# Computed interface changes in a nanobody against a DUF7661 domain-containing protein

## Starting design and its placement

The target was a DUF7661 domain-containing protein from Gammaproteobacteria, and the binder was a nanobody. Every structure and outcome described here was computed; none was measured in an experiment.

Target sequence: MKFDIYGRKILEVVRSNGEWLALYPGSGGTKRKAEDIVIPEHLSEDELEEYIADVFHEWATPERSEVRRV

Starting design: QVQLQESGGGTVQPGGSLKLSCSAAPEIVSIIYVMGWFRQAPGQEREFVAGINKRFGVTYYADSVKGRFTISRDNAMNAVYLQMNSVKAEDTAVYYCAASIYALYVTEEERYAYWGQGTQVTVSS

Structure prediction before any mutation:
């Protein structure tokens, strides 16, 4: 799954070993762990968008007011 | 006036337990995203101890306290708690409650706009 966070960054979220792993795109197509978010393992897939919007709320602007799945 | 109120500090023996409490004034409850604890020992810089995300209850711990301290919240009372178990002499410090309107970078002191006056915890034989 990928989320566009207020038009600022794309976050990839994958379910791995009973946990949510959050990743940013790296150079050369490699991915790096997103160190700025911790996703509780108990969240369902349907709750991720709201959680991501809450964690990154300071990135919102009037022109870019959404977190959306892409 | 007082936007964060700490209580529960005191003296405790090594290996003992102590519970700290902090309540947020109603005026700031709707805008804060994270509450947490910092501590400052004499001659040291203030350091992050633990934090908790208000809405989702996600917890954060400094490595030095992980497994010994537990942060919890009571959103109905607008309060957070720090349960300190297996305390060590190195835990002696003034403990400060803090609150942030941001949810990122919760270990960084600069993110916190609201601070309590501090409560002394002393670990001594």
């Amino acid at each position: 799954m990928k989320f566009d966070i207020y038009g600022r960054k794309i976050l990839e979220v994958v379910r791995s070993n009973g946990e949510w792993l959050a990743l940013y795109p790296g150079s050369g197509g490699t991915k790096r762990k997103a160190e700025d978010i911790v996703i509780p393992e108990h969240l369902s897939e349907d709750e991720l968008e709201e959680y991501i919007a809450d964690v990154f709320h300071e990135w919102a602007t009037p022109e870019r007011s959404e977190v959306r799945r892409v | 006036q007082v936007q964060l109120q700490e209580s529960g500090g005191g003296t405790v023996q090594p290996g003992g337990s102590l519970k700290l409490s902090c309540s947020a004034a109603p005026e700031i409850v709707s805008i804060i995203y994270v509450m947490g604890w910092f501590r400052q020992a004499p001659g040291q810089e203030r350091e992050f101890v633990a934090g908790i995300n208000k809405r989702f209850g996600v917890t954060y711990y400094a490595d030095s306290v992980k497994g010994r301290f537990t942060i919890s919240r009571d959103n109905a009372m607008n309060a957070v708690y720090l349960q300190m178990n297996s305390v060590k002499a190195e835990d002696t410090a003034v403990y400060y409650c803090a609150a942030s309107i941001y949810a990122l970078y919760v270990t960084e002191e600069e993110r916190y706009a609201y601070w309590g006056q501090g409560t002394q915890v002393t670990v001594s034989s």

Residues are numbered sequentially along each chain. The modelled binder sat against a target helix (E50 to W59) and nearby loops (D36 to L43). The helix offered acidic side chains (E50, D54, E58) beside hydrophobic and aromatic ones (Y51, V55, F56, W59). In CDR2, binder R55 formed salt bridges with target E50 and D54, F56 lay against Y51 and D54, and V58 met V38, P40 and Y51. In CDR3, binder L104 reached D36, V55, F56, E58 and W59, while R111 paired with E58. CDR1 contributed Y33, against D54 and H57.

## A103V

The first design changed A103, a CDR3 residue whose small side chain rested on target V55. Relative to the parent, A103V was predicted to strengthen the association with the target, and it became the new parent. V103 still contacted V55; its larger hydrophobic side chain probably covered that valine better.

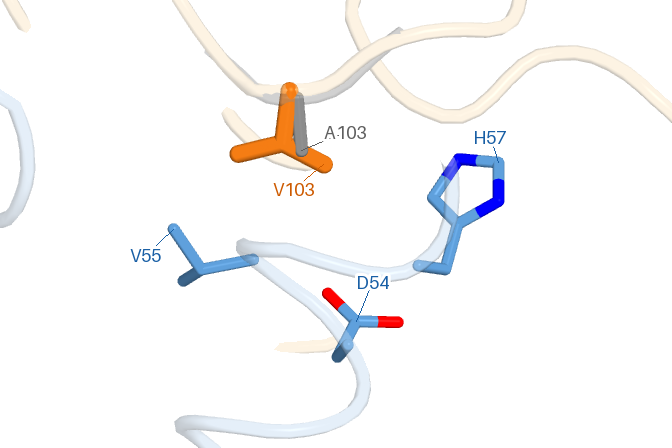
Close-up of A103V near target D54, V55 and H57, with the old side chain in gray, the new one in orange and the target's residues in blue. The close-ups each come from a single predicted structure, whose polar contacts are dashed; a bond that most other predictions lack is treated as absent in the text.

## V58T

V58, in CDR2, contacted target P40 and Y51. The mutation V58T was annotated as probably a much worse binder, and the parent was kept. The model gave no reliable placement for T58. Valine and threonine are similar in size, and the old contacts alone do not explain so large a predicted loss.

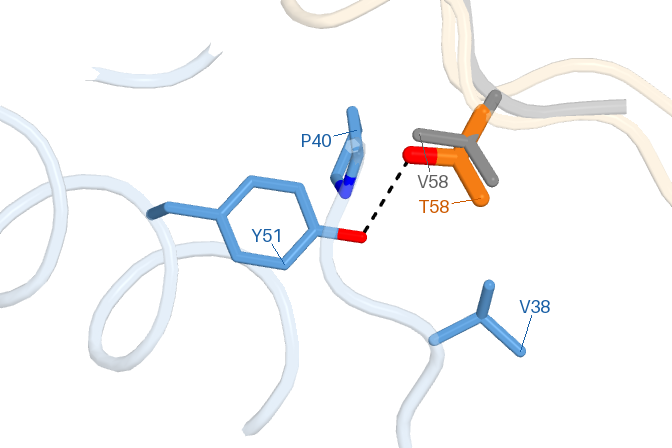
Close-up of V58T near target V38, P40 and Y51.

## N53R/V58T

This design paired V58T with a second CDR2 mutation, N53R. In the parent, the N53 side chain hydrogen-bonded to target D54, and V58 met P40 and Y51. Incorporating N53R/V58T was predicted to reduce affinity greatly, so the parent stayed. Neither new residue could be placed with confidence, and the pair alone could not show how much each mutation contributed.

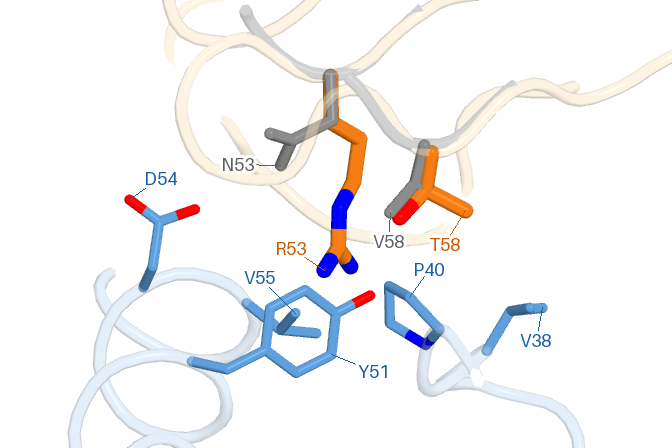
Close-up of V58T/N53R, with the variant laid onto the earlier design's pose, near target V38, P40, Y51, D54 and V55.

## N53R

Here N53R was made alone, again replacing the hydrogen bond from N53 to target D54. The N53R variant was a drop: it was predicted to bind the target far worse, and the parent was unchanged. Arginine's positive charge should suit an aspartate, but no dependable contact was modelled. Its much longer side chain may not have fitted in this setting.

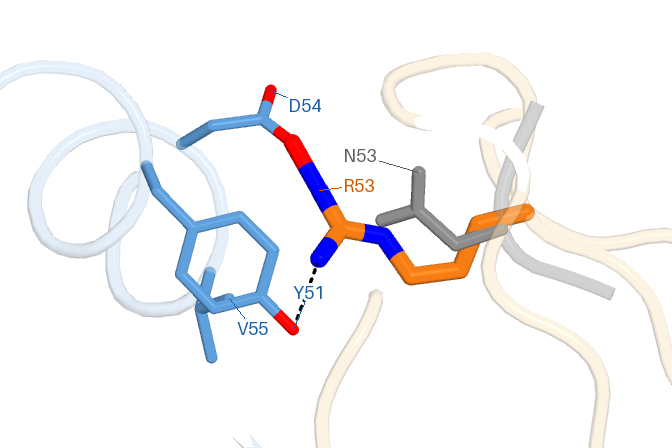
Close-up of N53R near target Y51, D54 and V55.

## Y105I

Y105, in CDR3, made only marginal contact with target D36. Relative to the parent, Y105I was predicted to weaken the association severely, and it was not carried forward. The position of I105 was left unresolved. So slight a contact does not account for the size of the effect.

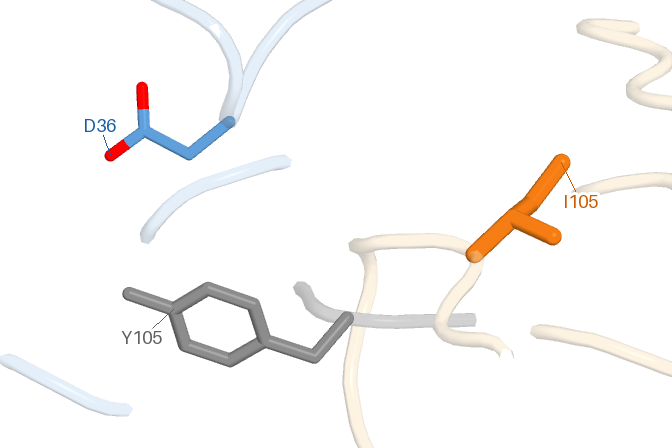
Close-up of Y105I, with the variant laid onto the earlier design's pose, near target D36.

## V103Y

The next design returned to CDR3 position 103, where V103 contacted target V55. V103Y was judged probably a much worse binder, and the parent was retained. No trustworthy contact was modelled for Y103. Tyrosine is far bulkier than valine, so crowding against the helix is a plausible cause.

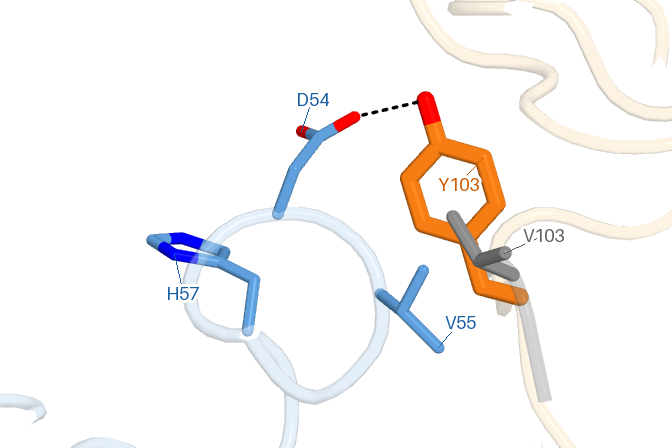
Close-up of V103Y near target D54, V55 and H57.

## F56I/V103L

Two hydrophobic residues were exchanged for other hydrophobic ones. F56, in CDR2, lay against target E50, Y51 and D54; V103, in CDR3, lay against V55. Incorporating F56I/V103L was predicted to reduce affinity greatly, and the parent stayed in place. The modelled interface became uncertain at both sites. Loss of the aromatic ring or added bulk at 103 could each have contributed, but the design did not separate them.

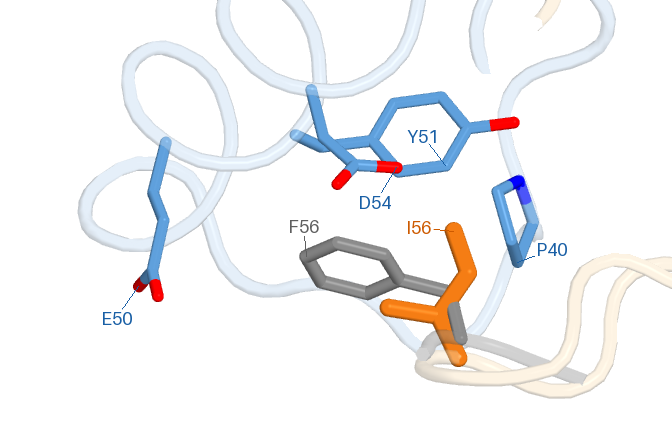
Close-up of F56I, with the variant laid onto the earlier design's pose, near target P40, E50, Y51 and D54.

## N53R/V103G/E108R

This design joined N53R to two CDR3 mutations, V103G and E108R. N53 hydrogen-bonded to target D54, V103 touched V55, and E108 had no steady contact. The N53R/V103G/E108R variant was a keeper, predicted to bind the target better, and it became the parent.

The R53 side chain now formed a salt bridge with D54, hydrogen-bonded to that residue's backbone and lay against V55. The backbones of G103 and L104 both hydrogen-bonded to E58, while R108 remained without a steady contact. Glycine may have freed space beside V55 for the arginine, although the three mutations were not tested separately in this setting.

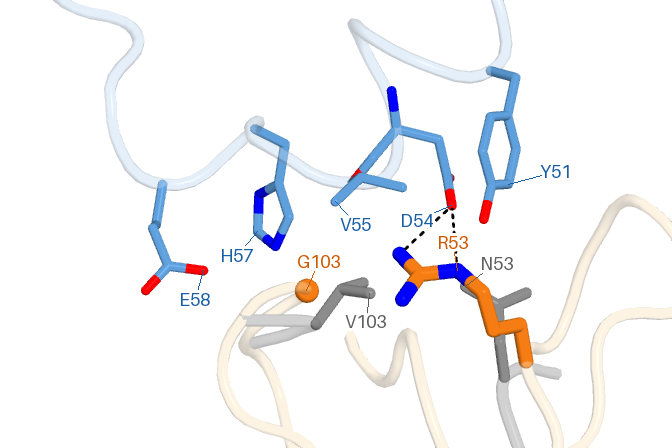
Close-up of V103G/N53R near target Y51, D54, V55, H57 and E58.

## F56L/G103L

F56 now made a backbone hydrogen bond to target H42 as well as touching E50, Y51 and D54. G103 made its backbone hydrogen bond to E58. Relative to the parent, F56L/G103L was predicted to weaken the association strongly, and it was set aside. Neither leucine had a clear modelled position. The lost aromatic ring and the bulk added at 103 are both possible causes.

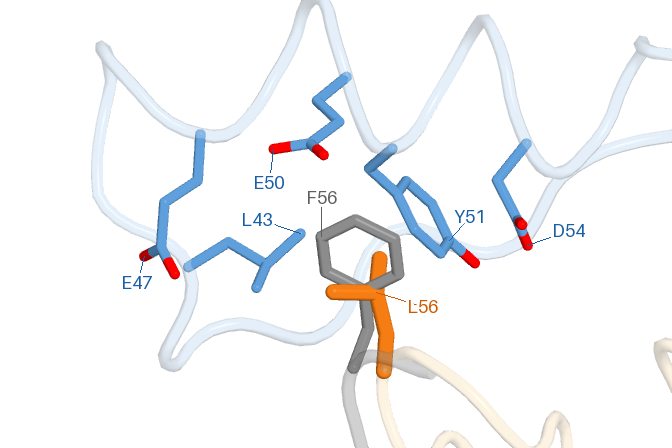
Close-up of F56L, with the variant laid onto the earlier design's pose, near target L43, E47, E50, Y51 and D54.

## Y33E/F56Y/Y105F

One residue changed in each CDR. Y33 contacted target D54 and H57, F56 contacted E50, Y51 and D54, and Y105 contacted D36. Y33E/F56Y/Y105F was annotated as probably a far worse binder, and the parent was kept. All three contacts became unreliable in the model. Placing a negative glutamate near D54 may have been unfavorable, but the shares of the three mutations remain unknown.

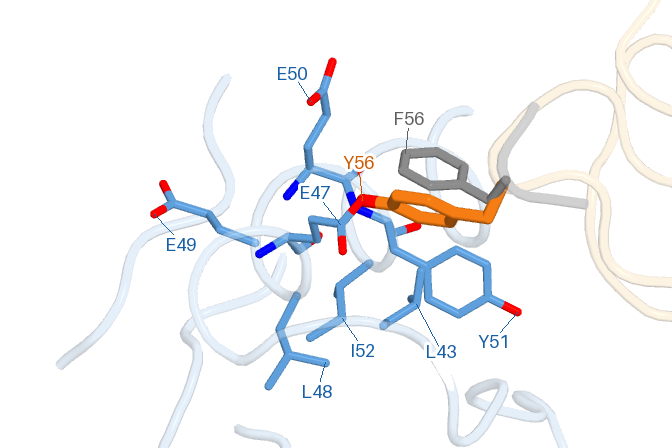
Close-up of F56Y, with the variant laid onto the earlier design's pose, near target L43, E47, L48, E49, E50, Y51 and I52.

## L104G

L104, in CDR3, reached target D36, V55, F56, E58 and W59, and its backbone hydrogen-bonded to E58. Incorporating L104G was predicted to reduce affinity greatly, so the parent remained. G104 kept only a backbone-to-backbone hydrogen bond, with V55. New contacts appeared elsewhere: Y60 with Y51, and Y105 and R108 with E35. These apparently did not make up for the lost hydrophobic side chain.

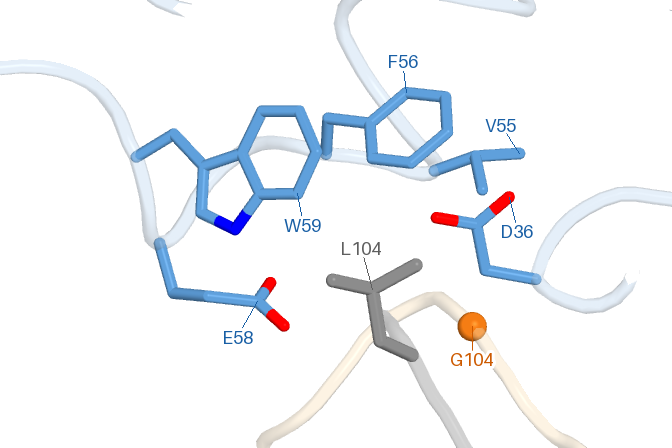
Close-up of L104G near target D36, V55, F56, E58 and W59.

## I31R

I31, in CDR1, had no steady contact with the target. The I31R variant brought no gain and no loss in predicted binding, and it was not carried forward. R31 likewise had no steady contact, which fits a position outside the modelled interface. Elsewhere, binder R55 gained contact with D54.

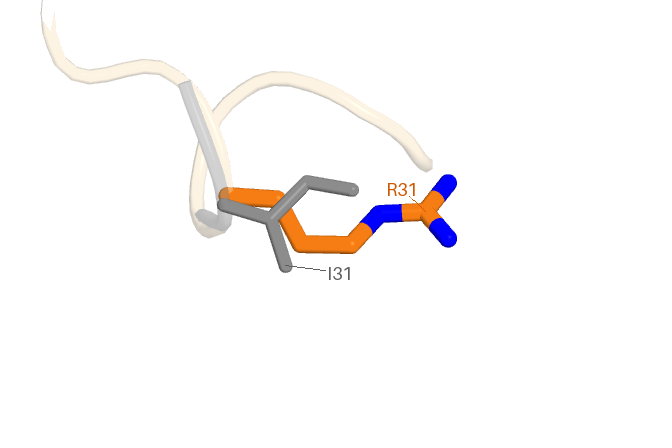
Close-up of I31R, with no target residue close enough to be drawn.

## Y60F/Y105H

Y60, in CDR2, lightly touched target Y51, and Y105, in CDR3, contacted D36. Relative to the parent, Y60F/Y105H was not predicted to alter the association appreciably, and the parent stayed. F60 had no steady contact, and H105 only grazed D36. R53 also lost its modelled hydrogen bond and salt bridge with D54, so the contacts do not explain why the prediction held level.

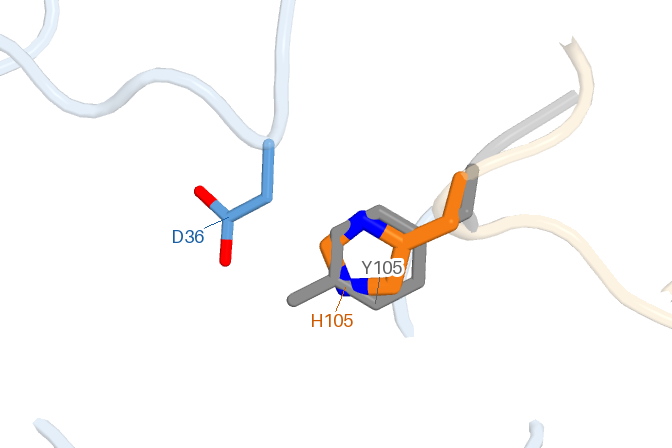
Close-up of Y105H near target D36.

## G103F

G103 offered only its backbone, hydrogen-bonded to target E58. G103F was judged probably a far worse binder, and the parent was retained. The binder adopted a different pose, with F103 against A53 and D54. The large aromatic ring probably could not be accommodated in the original arrangement.

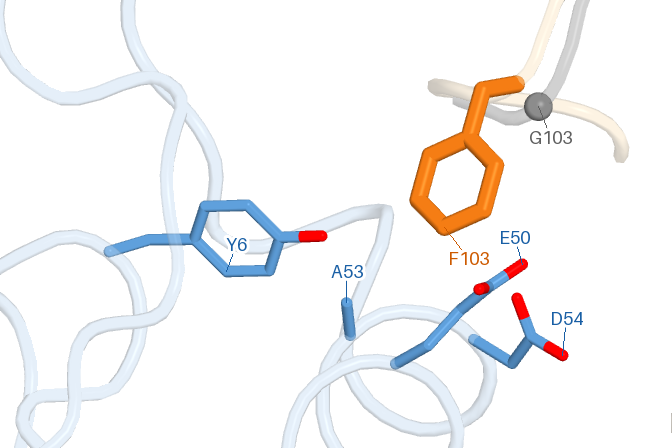
Close-up of G103F, with the old binder laid onto the new pose, near target Y6, E50, A53 and D54.

## Y102N

Y102, in CDR3, lay against target E58. Incorporating Y102N was predicted to reduce affinity greatly, and the parent was unchanged. N102 still contacted E58, so the listed contact does not itself reveal the loss. Asparagine's smaller, non-aromatic side chain may have covered less of the surface.

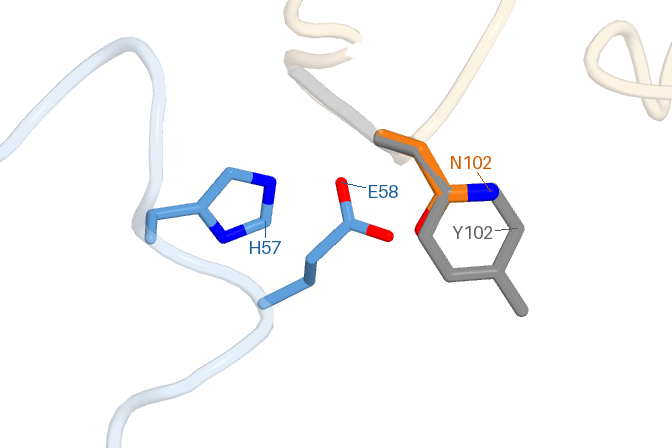
Close-up of Y102N near target H57 and E58.

## R53G/F56I/Y102N

R53 held target D54 through a salt bridge and a hydrogen bond and touched V55. F56 lay against E50, Y51 and D54, and Y102 against E58. The R53G/F56I/Y102N variant was a drop, predicted to bind far worse, and it was not adopted.

The pose shifted. G53 and N102 had no steady contact, while I56 kept Y51 and D54. The backbone hydrogen bonds of I101, G103 and L104 disappeared, despite new ones from T59 to H42. Loss of the arginine's charge probably contributed, but its share cannot be isolated.

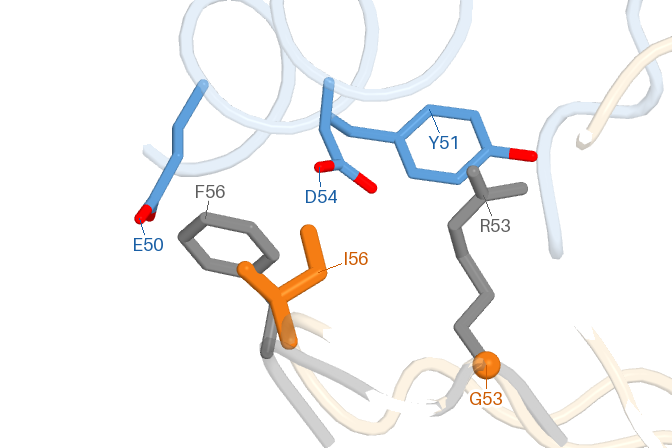
Close-up of F56I/R53G, with the old binder laid onto the new pose, near target E50, Y51 and D54.

## V58T/Y105R

V58T was now combined with Y105R. V58 contacted target P40 and Y51, and Y105 contacted D36. Relative to the parent, V58T/Y105R was predicted to strengthen the association with the target, and it became the parent.

T58 touched V38 and P40 and hydrogen-bonded to Y51, while R53 gained contact with Y51. R105 had no steady contact. The new polar link to Y51 may have helped, but the two mutations were not separated, and the surrounding residues differed from those in the earlier V58T design.

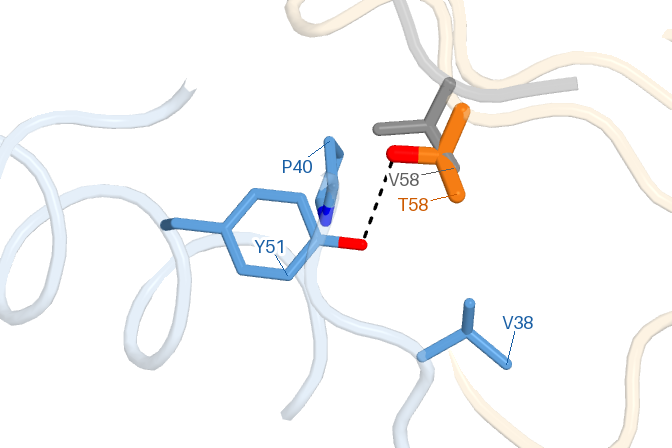
Close-up of V58T near target V38, P40 and Y51.

## Y33L/Y60R/I101L

Y33 contacted target D54 and H57, Y60 contacted V38, and I101 made a backbone hydrogen bond to H57. Y33L/Y60R/I101L was annotated as probably a far worse binder, and the parent was kept. None of the three new residues had a firm modelled contact. Losing the aromatic ring at 33 or placing a charge beside V38 might have contributed, but the design cannot tell them apart.

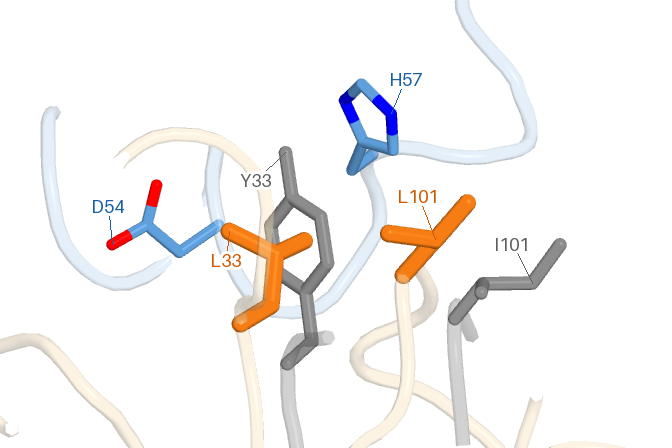
Close-up of Y33L/I101L near target D54 and H57.

## The resulting design

The best design was the V58T/Y105R variant. It differed from the start by N53R, V58T, A103G, Y105R and E108R, and was predicted to bind far better.

Final design: QVQLQESGGGTVQPGGSLKLSCSAAPEIVSIIYVMGWFRQAPGQEREFVAGIRKRFGTTYYADSVKGRFTISRDNAMNAVYLQMNSVKAEDTAVYYCAASIYGLRVTREERYAYWGQGTQVTVSS

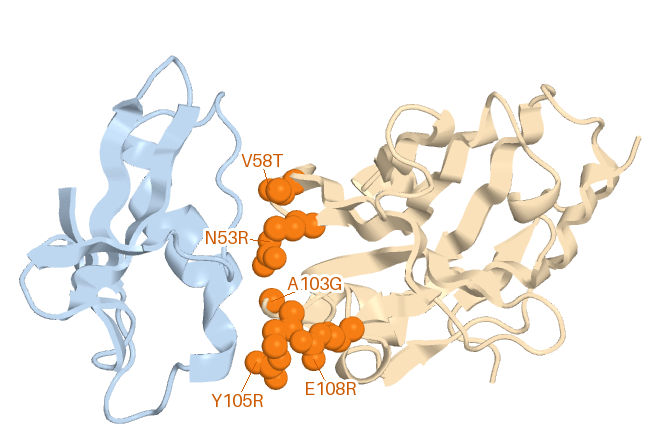
The whole final complex, with the target in pale blue, the binder in pale orange and the side chains that differ from the start as orange spheres.

## What this target wants from a binder

The predictions favor a binder that combines a hydrophobic anchor with positive charge along the acidic helix. L104 was the clearest anchor: removing its side chain alone was predicted to be very costly. Y102 also merits keeping, since asparagine alone fared far worse there.

Position 103 favors a small residue. Alanine, valine and glycine all appeared in successful parents, whereas tyrosine and phenylalanine failed alone and leucine failed in combinations. Glycine also left its backbone hydrogen-bonded to target E58.

Arginine at 53 suits D54, but its context matters: it failed alone beside V103 and succeeded alongside G103 and R108. Threonine at 58 was similarly dependent on its setting, failing early and succeeding later with R105. R55 and R111 formed salt bridges with acidic target residues in the final model, though neither was varied.

Phenylalanine at 56 and tyrosine at 33 are the prudent choices, because every design replacing them was predicted to be far worse; companion mutations leave their individual roles unproven. I101 contributed a backbone hydrogen bond, and its one replacement was also tested only in company. Position 60 tolerated phenylalanine in one pair, while arginine appeared there only in a failed combination.

Positions 31 and 105 lie nearer the edge. Arginine at 31 was neutral, and 105 accepted histidine or arginine in combinations but not isoleucine alone. The main things to avoid are bulk at 103, loss of the leucine side chain at 104, and the assumption that a mutation will behave the same way in every parent.